The binder covers a largely helical surface of a Zf-HC2 domain-containing protein from Myxococcales, where nonpolar side chains from the middle and C-terminal helices lie beside a patch near the N-terminus. Structures and effects on binding described here all come from computational prediction, and none has been measured in the laboratory.

The target, possibly one domain of a longer protein, is: MTLMTCQELIEQFLADYVDDSLELGVRARFDEHLSLCPACVDYLETYRQTIALARAAGTPAPEDPMPDPEVIEAIVSLLREQAER

The starting design, a three-helix minibinder of 94 residues, is: SLSRDRFRSFLINALPKNFVRAFRKAGREAEEGGNLKALERLIRFVEALREAVEELVEEFADDPEIVEALQNFIEDLDEALEEFEEIRERLEAA

The two are predicted to dock like this:
Amino acid sequence: MTLMTCQELIEQFLADYVDDSLELGVRARFDEHLSLCPACVDYLETYRQTIALARAAGTPAPEDPMPDPEVIEAIVSLLREQAER
Amino acid sequence: SLSRDRFRSFLINALPKNFVRAFRKAGREAEEGGNLKALERLIRFVEALREAVEELVEEFADDPEIVEALQNFIEDLDEALEEFEEIRERLEAA
Repeated sequence: MTLMTCQELIEQFLADYVDDSLELGVRARFDEHLSLCPACVDYLETYRQTIALARAAGTPAPEDPMPDPEVIEAIVSLLREQAER
Repeated sequence: SLSRDRFRSFLINALPKNFVRAFRKAGREAEEGGNLKALERLIRFVEALREAVEELVEEFADDPEIVEALQNFIEDLDEALEEFEEIRERLEAA
């Protein structure tokens, strides 16, 4: 019944959610929060792009050029949007 | 308005820490795999991000709260780069 807060989501559970390591009940609370919070959905999308790029460092090189400028711009845009609010 | 200001400050401060955590994890994974190429790629990415954040600091120079958050991000990125250099030395020594 208790909804996960934005702070809990970002500070405690985000990395494990992306790693698919959350317990089923905690994951359900995370998903419920996302359905109610567009800002956290946007944060998750940018985080996924960033972690996917960072994790490519541990795997065979991708066939496509690395999208460093695009990922960096996405991070900067997210930070700028939060700062301007 | 206090809730909105606190929410903004939270997101700008917490967001960088999650990115830095992800970068440091990627560096440890490169070390575990002995993958110098992946580590050097990560270093270049984090260096480019650091420069972009420096430009953002200048963009928001009139907002001390935002400047502080961005400068903390830069400090955390520098610490990660120091860690990656140590890893690089270990990989090259092996």

The binder's first helix runs past target I10, Y43, Y47, T50 and A54. Its second lies along target I72, I75, V76, L79 and R80, and its third reaches target L79 and A83. Each variant is made from, and compared with, the current lead, which is initially the starting design.

I12→V + N35→Q + F73→W makes predicted binding much weaker, and no reliable complex emerges. Binder I12 and F73 both rest against target L79 in the lead, while N35 sits in a loop without lasting contact. Shrinking one partner of L79 while enlarging another may spoil the fit, although the mutations cannot be judged separately.

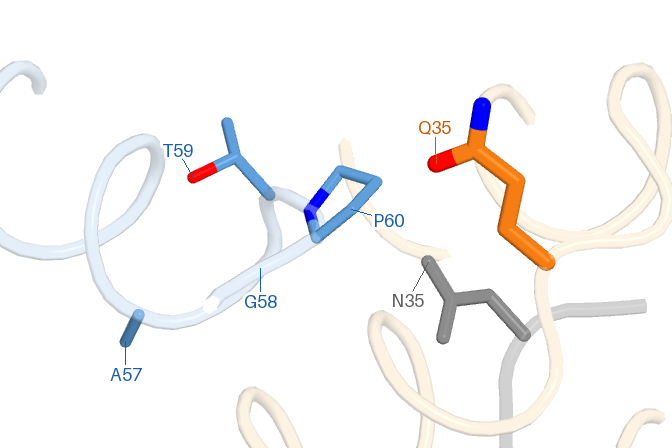
N35→Q near target A57, G58, T59 and P60, with the old side chain in gray, the new one in orange and target residues in blue. The close-ups each come from a single predicted structure, whose polar contacts are dashed; some don't hold up in repeat predictions, and the text doesn't count them.

With N18→M + R41→E + E59→A, the modelled interaction gets weaker and the binder's placement becomes uncertain. Methionine cannot reproduce the hydrogen bond from binder N18 to target Y43, and alanine cannot keep the salt bridge from E59 to target R80. Either loss could matter, as could the charge reversal at binder position 41.

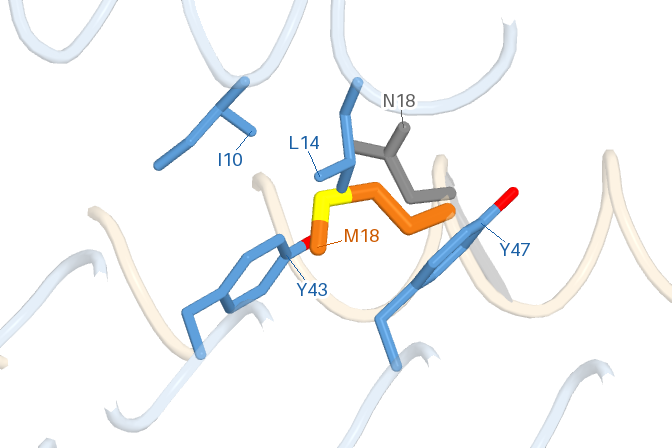
N18→M, with the variant laid onto the earlier design's pose, beside target I10, L14, Y43 and Y47.

R8→M is predicted to be harmless, though no improvement. The arginine, in the first helix, hydrogen-bonds to the backbone of target A83 and R85, whereas methionine only leans against R85. These bonds at the target's tail therefore seem dispensable, and the starting design remains the lead.

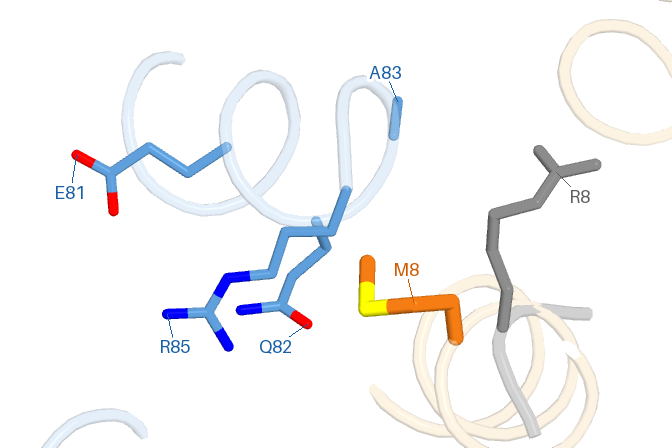
R8→M beside target E81, Q82, A83 and R85.

Predicted binding is far weaker with L11→Q + F19→W + F73→Q, which yields no trustworthy arrangement of the two chains. In the lead, binder F19 sits against target T50 and I75, F73 meets L79, and L11 grazes I10 and Q82. Tryptophan may crowd the first site, while the glutamines bring polar groups into formerly hydrophobic positions.

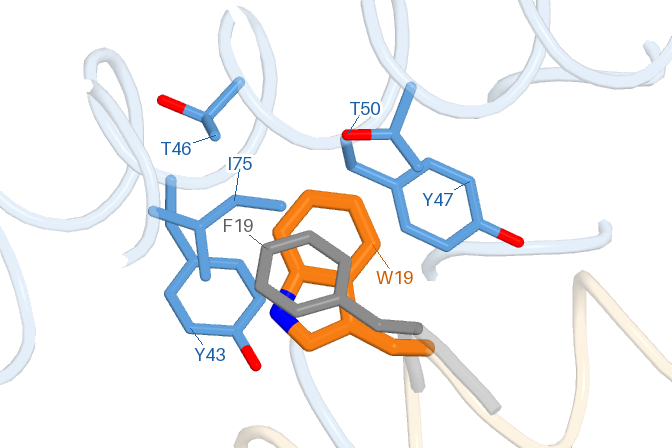
F19→W among target Y43, T46, Y47, T50 and I75.

A38→R + R41→Y strengthens the modelled interaction. Both positions, in the second helix, previously only skim the target. Now R38 hydrogen-bonds to the backbone of target G58, and Y41 lies against target A57, T59, P60, P65 and P67. Aromatic rings pair well with prolines, which plausibly helps the binder grip this loop. The pair is carried forward together in the new lead.

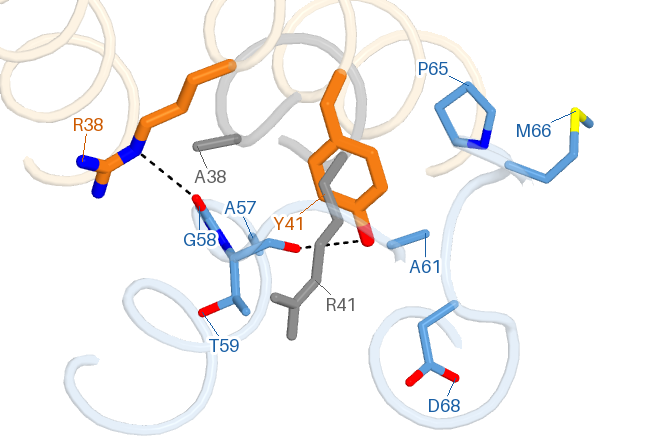
R41→Y and A38→R near target A57, G58, T59, A61, P65, M66 and D68.

F10→H leaves predicted binding essentially unchanged. The phenylalanine, in the first helix, covers target Q7, I10 and E11, while histidine only brushes E11. This patch apparently tolerates some loss of contact, but the lead keeps F10.

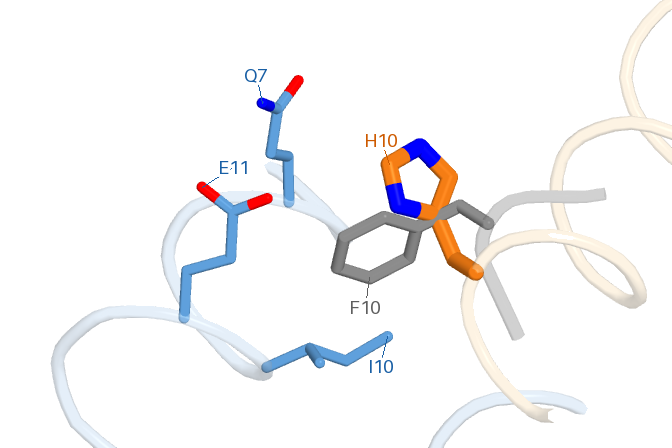
F10→H beside target Q7, I10 and E11.

L42→Q is predicted to be helpful and joins the lead. In the second helix, leucine grazes target A57, and glutamine grazes both A57 and G58. Elsewhere, binder L15 gains contact with target Q82, but N18 loses its hydrogen bond to Y43. An amide may suit the exposed backbone nearby, although the contacts do not clearly explain the gain.

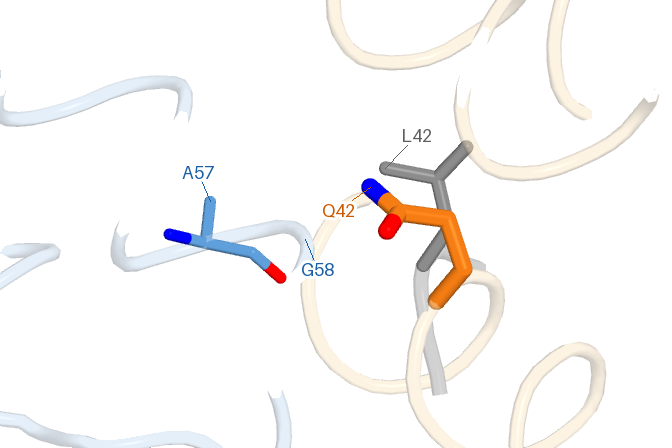
L42→Q next to target A57 and G58.

Under Q42→M + L49→H, the modelled interaction gets much weaker, with no dependable docking. Binder L49 meets target I75, a hydrophobic partner that would poorly satisfy a polar histidine ring. The variant also removes the newly adopted glutamine, so the cost may be shared.

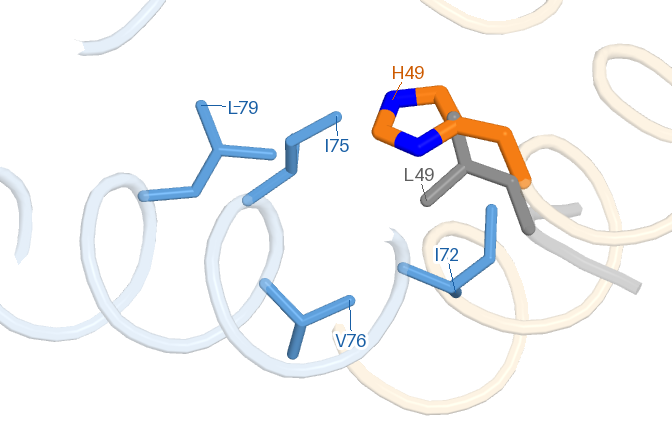
L49→H facing target I72, I75, V76 and L79.

R8→K + V20→A + K37→R is predicted to be harmful. None of the original residues holds a stable target contact in the current lead. K8 acquires a hydrogen bond to the backbone of target A83 and touches R85, R37 bonds to the backbone of target P62, and A20 stays clear. These added contacts leave the decline unexplained.

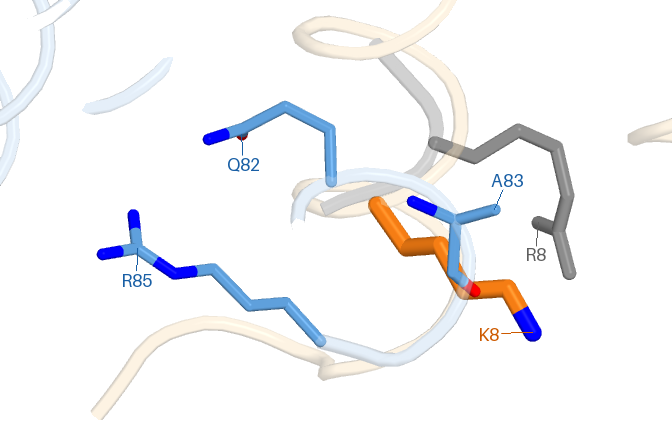
R8→K, with the old binder laid onto the new pose, near target Q82, A83 and R85.

For A22→Q + A52→Y, predicted binding is weaker. Each alanine makes only glancing contact, whereas Q22 in the first helix reaches target I51 and A54, and Y52 in the second presses against target I72 and V76. More contact need not mean a better fit: the amide faces nonpolar groups, and tyrosine may be too bulky between the helices.

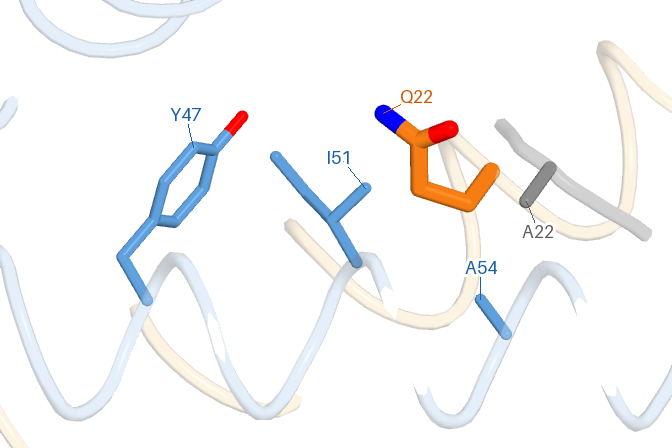
A22→Q beside target Y47, I51 and A54.

L49→Y + A52→L is predicted to be very harmful, leaving the binding mode unresolved. Binder L49 and A52 face the target helix bearing I72, I75 and V76. Both replacements are larger, so crowding is a reasonable inference, though neither is tested alone.

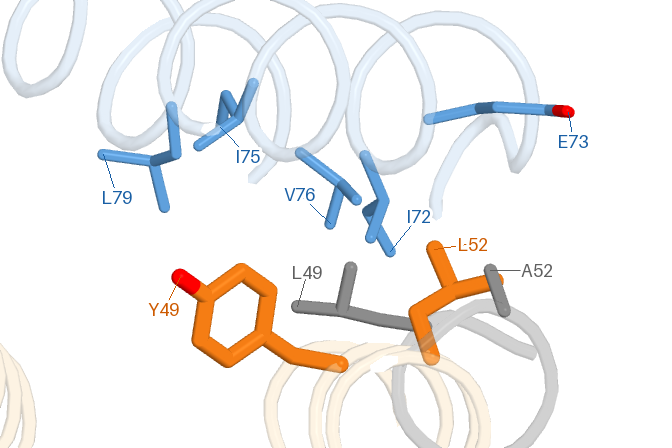
L49→Y and A52→L along target I72, E73, I75, V76 and L79.

The modelled interaction gets stronger with R8→K + A14→E + V46→Y. K8 hydrogen-bonds to the backbone of target R85. E14 makes fuller contact with target I10 than alanine does, despite the like charge of target E11 nearby, and Y46 grazes target A57, which valine misses. Because lysine at position 8 also appears in a weaker variant, it cannot simply take the credit. All three mutations enter the lead.

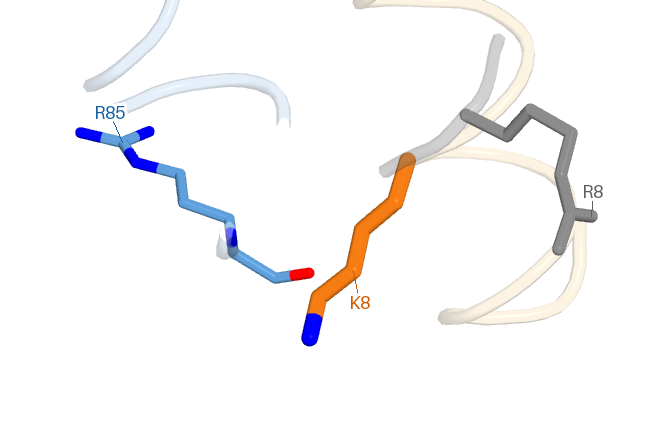
R8→K, with the old binder laid onto the new pose, beside target R85.

R44→W + I66→R sharply weakens predicted binding. In the second helix, tryptophan extends the arginine's contact with target P67 to P65 and M66. In the third, R66 still touches target A83, but places a charge where isoleucine offers a nonpolar surface. Binder L15 also loses its backbone hydrogen bond to target Y43, suggesting that the disturbance spreads.

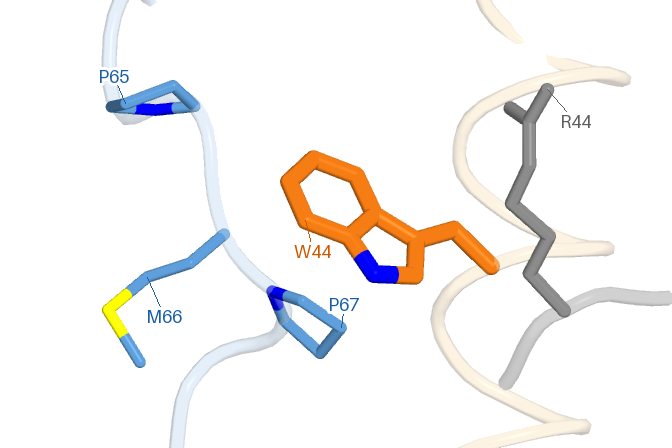
R44→W against target P65, M66 and P67.

L15→Q is predicted to be harmful. This first-helix leucine spans two target helices, touching T46 and T50 on one and L78, L79 and Q82 on the other. Glutamine forms hydrogen bonds to target T50 and the backbone of Y43, but lets go of the C-terminal helix. The new bonds apparently do not repay the lost hydrophobic bridge.

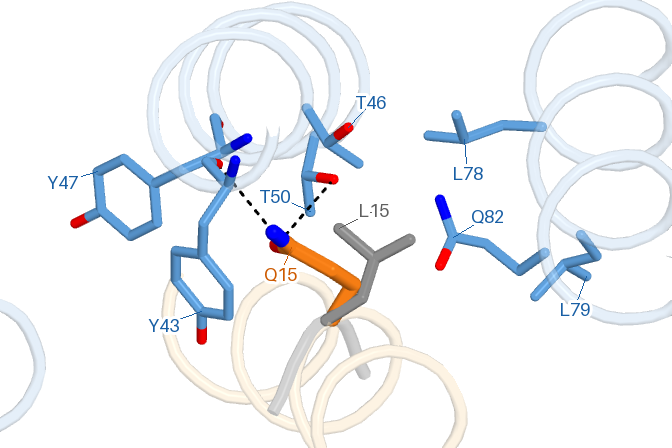
L15→Q among target Y43, T46, Y47, T50, L78, L79 and Q82.

With A26→N, predicted binding is stronger. Alanine at this first-helix position makes no lasting contact, whereas asparagine hydrogen-bonds to the backbone of target A54 and rests against G58. Its short amide seems well matched to backbone exposed near the end of the target helix. This single mutation is kept.

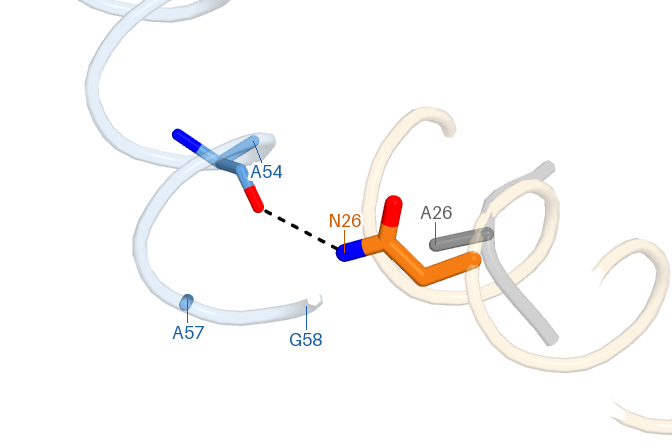
A26→N near target A54, A57 and G58.

K8→V + N26→T + Y41→L makes the modelled interaction far weaker. V8 still touches target R85 but cannot supply the lysine's hydrogen bond. T26 contacts target R55 and gives up the bond to A54, while L41 retains target P60, P65 and M66 but loses T59 and P67. Given the earlier tolerance of methionine at position 8, the other two mutations are the likelier causes.

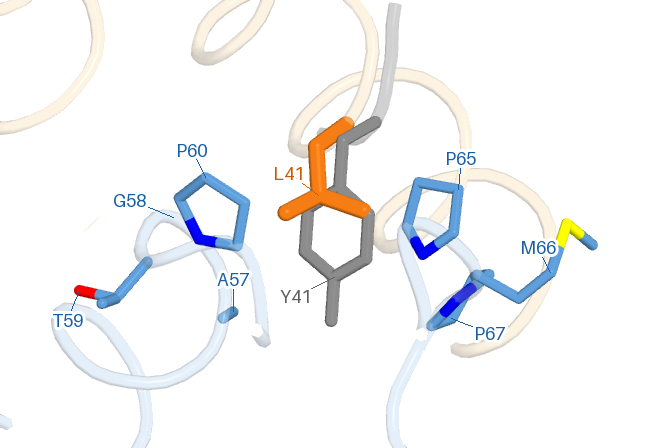
Y41→L beside target A57, G58, T59, P60, P65, M66 and P67.

A52→D is predicted to be strongly harmful. The alanine lies in light contact with target I72 and V76, and aspartate pushes a carboxylate against I72, probably shedding water without finding a compensating partner. Binder L15 also loses contact with target L79 and its backbone bond to Y43. Together with the tyrosine and leucine variants, this suggests that position 52 is best kept small and nonpolar.

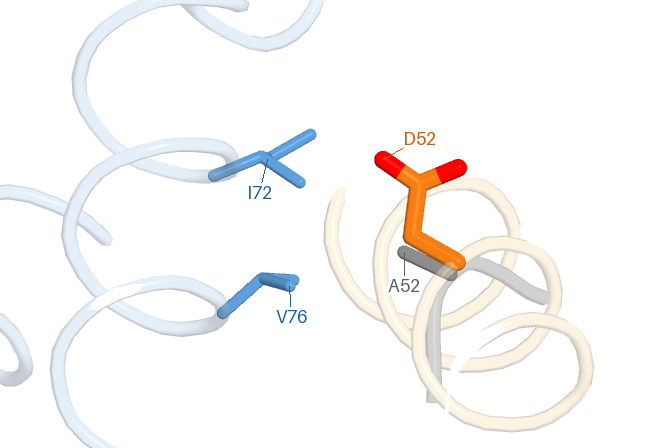
A52→D facing target I72 and V76.

Predicted binding is weaker for I12→L + L15→Q. L12 preserves the isoleucine's contacts with target Q82 and A83, but Q15, now touching target Y43, T46 and Q82, again loses L78 and L79. The result agrees with L15→Q alone, and the conservative change at position 12 does not rescue it.

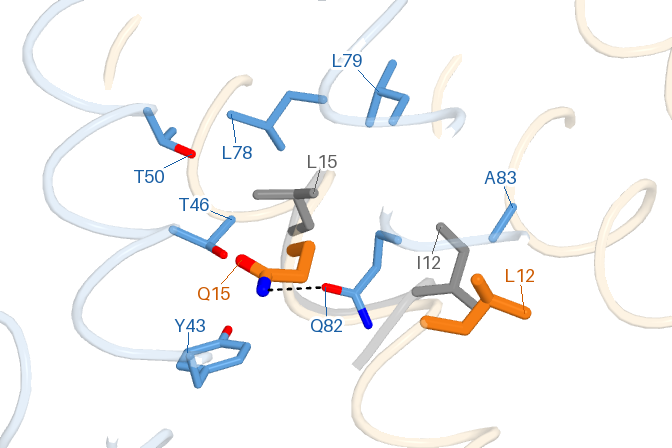
L15→Q and I12→L among target Y43, T46, T50, L78, L79, Q82 and A83.

A22→L + F60→M + F84→H makes the modelled interaction stronger. L22 covers target T50, I51 and A54, where alanine only brushes A54. M60 keeps the phenylalanine's contact with target R80 but relinquishes A83 and E84, and position 84 of the binder stays off the interface. Binder R21 also gains a hydrogen bond to target Y47. Leucine plausibly suits its patch better than the earlier glutamine, although no variant isolates it. All three mutations are retained.

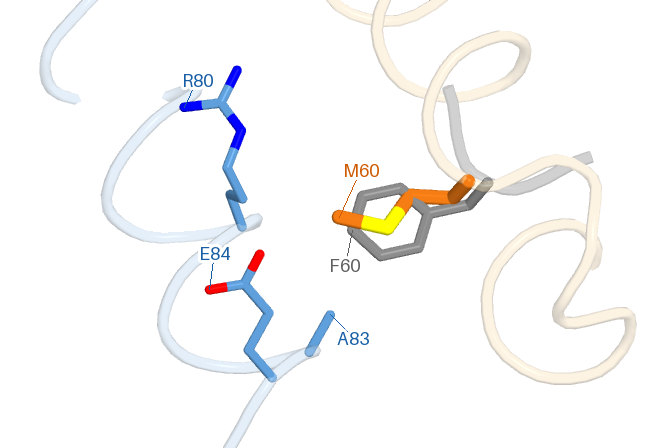
F60→M near target R80, A83 and E84.

This variant is the best design overall, with a confidently modelled interface and much stronger predicted binding than the starting design. It carries R8→K + A14→E + A22→L + A26→N + A38→R + R41→Y + L42→Q + V46→Y + F60→M + F84→H.

Its sequence is: SLSRDRFKSFLINELPKNFVRLFRKNGREAEEGGNLKRLEYQIRFYEALREAVEELVEEMADDPEIVEALQNFIEDLDEALEEHEEIRERLEAA

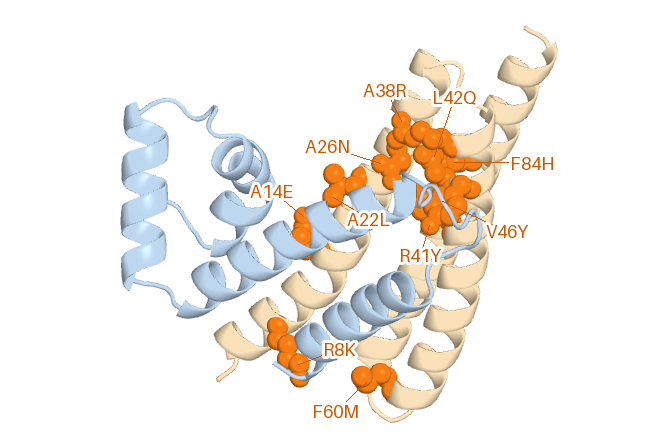
The whole final complex, with the target in pale blue, the binder in pale orange and side chains that differ from the start as orange spheres.

For this target, the predictions favor a closely fitted hydrophobic center. Binder L15 bridges target T46 and T50 to L78 and L79, while F19, F45, L49, L56 and F73 cover the surface around target I75 and L79. Position 52 does best as alanine, and leucine at position 22 appears to suit target I51 and A54. The evidence against a polar residue at 15 and a negative charge at 52 is direct. The case against extra bulk at 19, 49, 52 and 73 rests on combined mutations.

Around this center, the predictions favor polar side chains that reach exposed target backbone: N26 to A54, and R38 and Q42 to G58, all hydrogen-bonded in the final model. They also favor an aromatic ring at 41 against the proline-rich loop and, more tentatively, keeping N18 beside target Y43 and E59 beside target R80. Binder positions 8 and 10 appear more forgiving. What to avoid is adding contacts or hydrogen bonds at the expense of the nonpolar fit between the helices.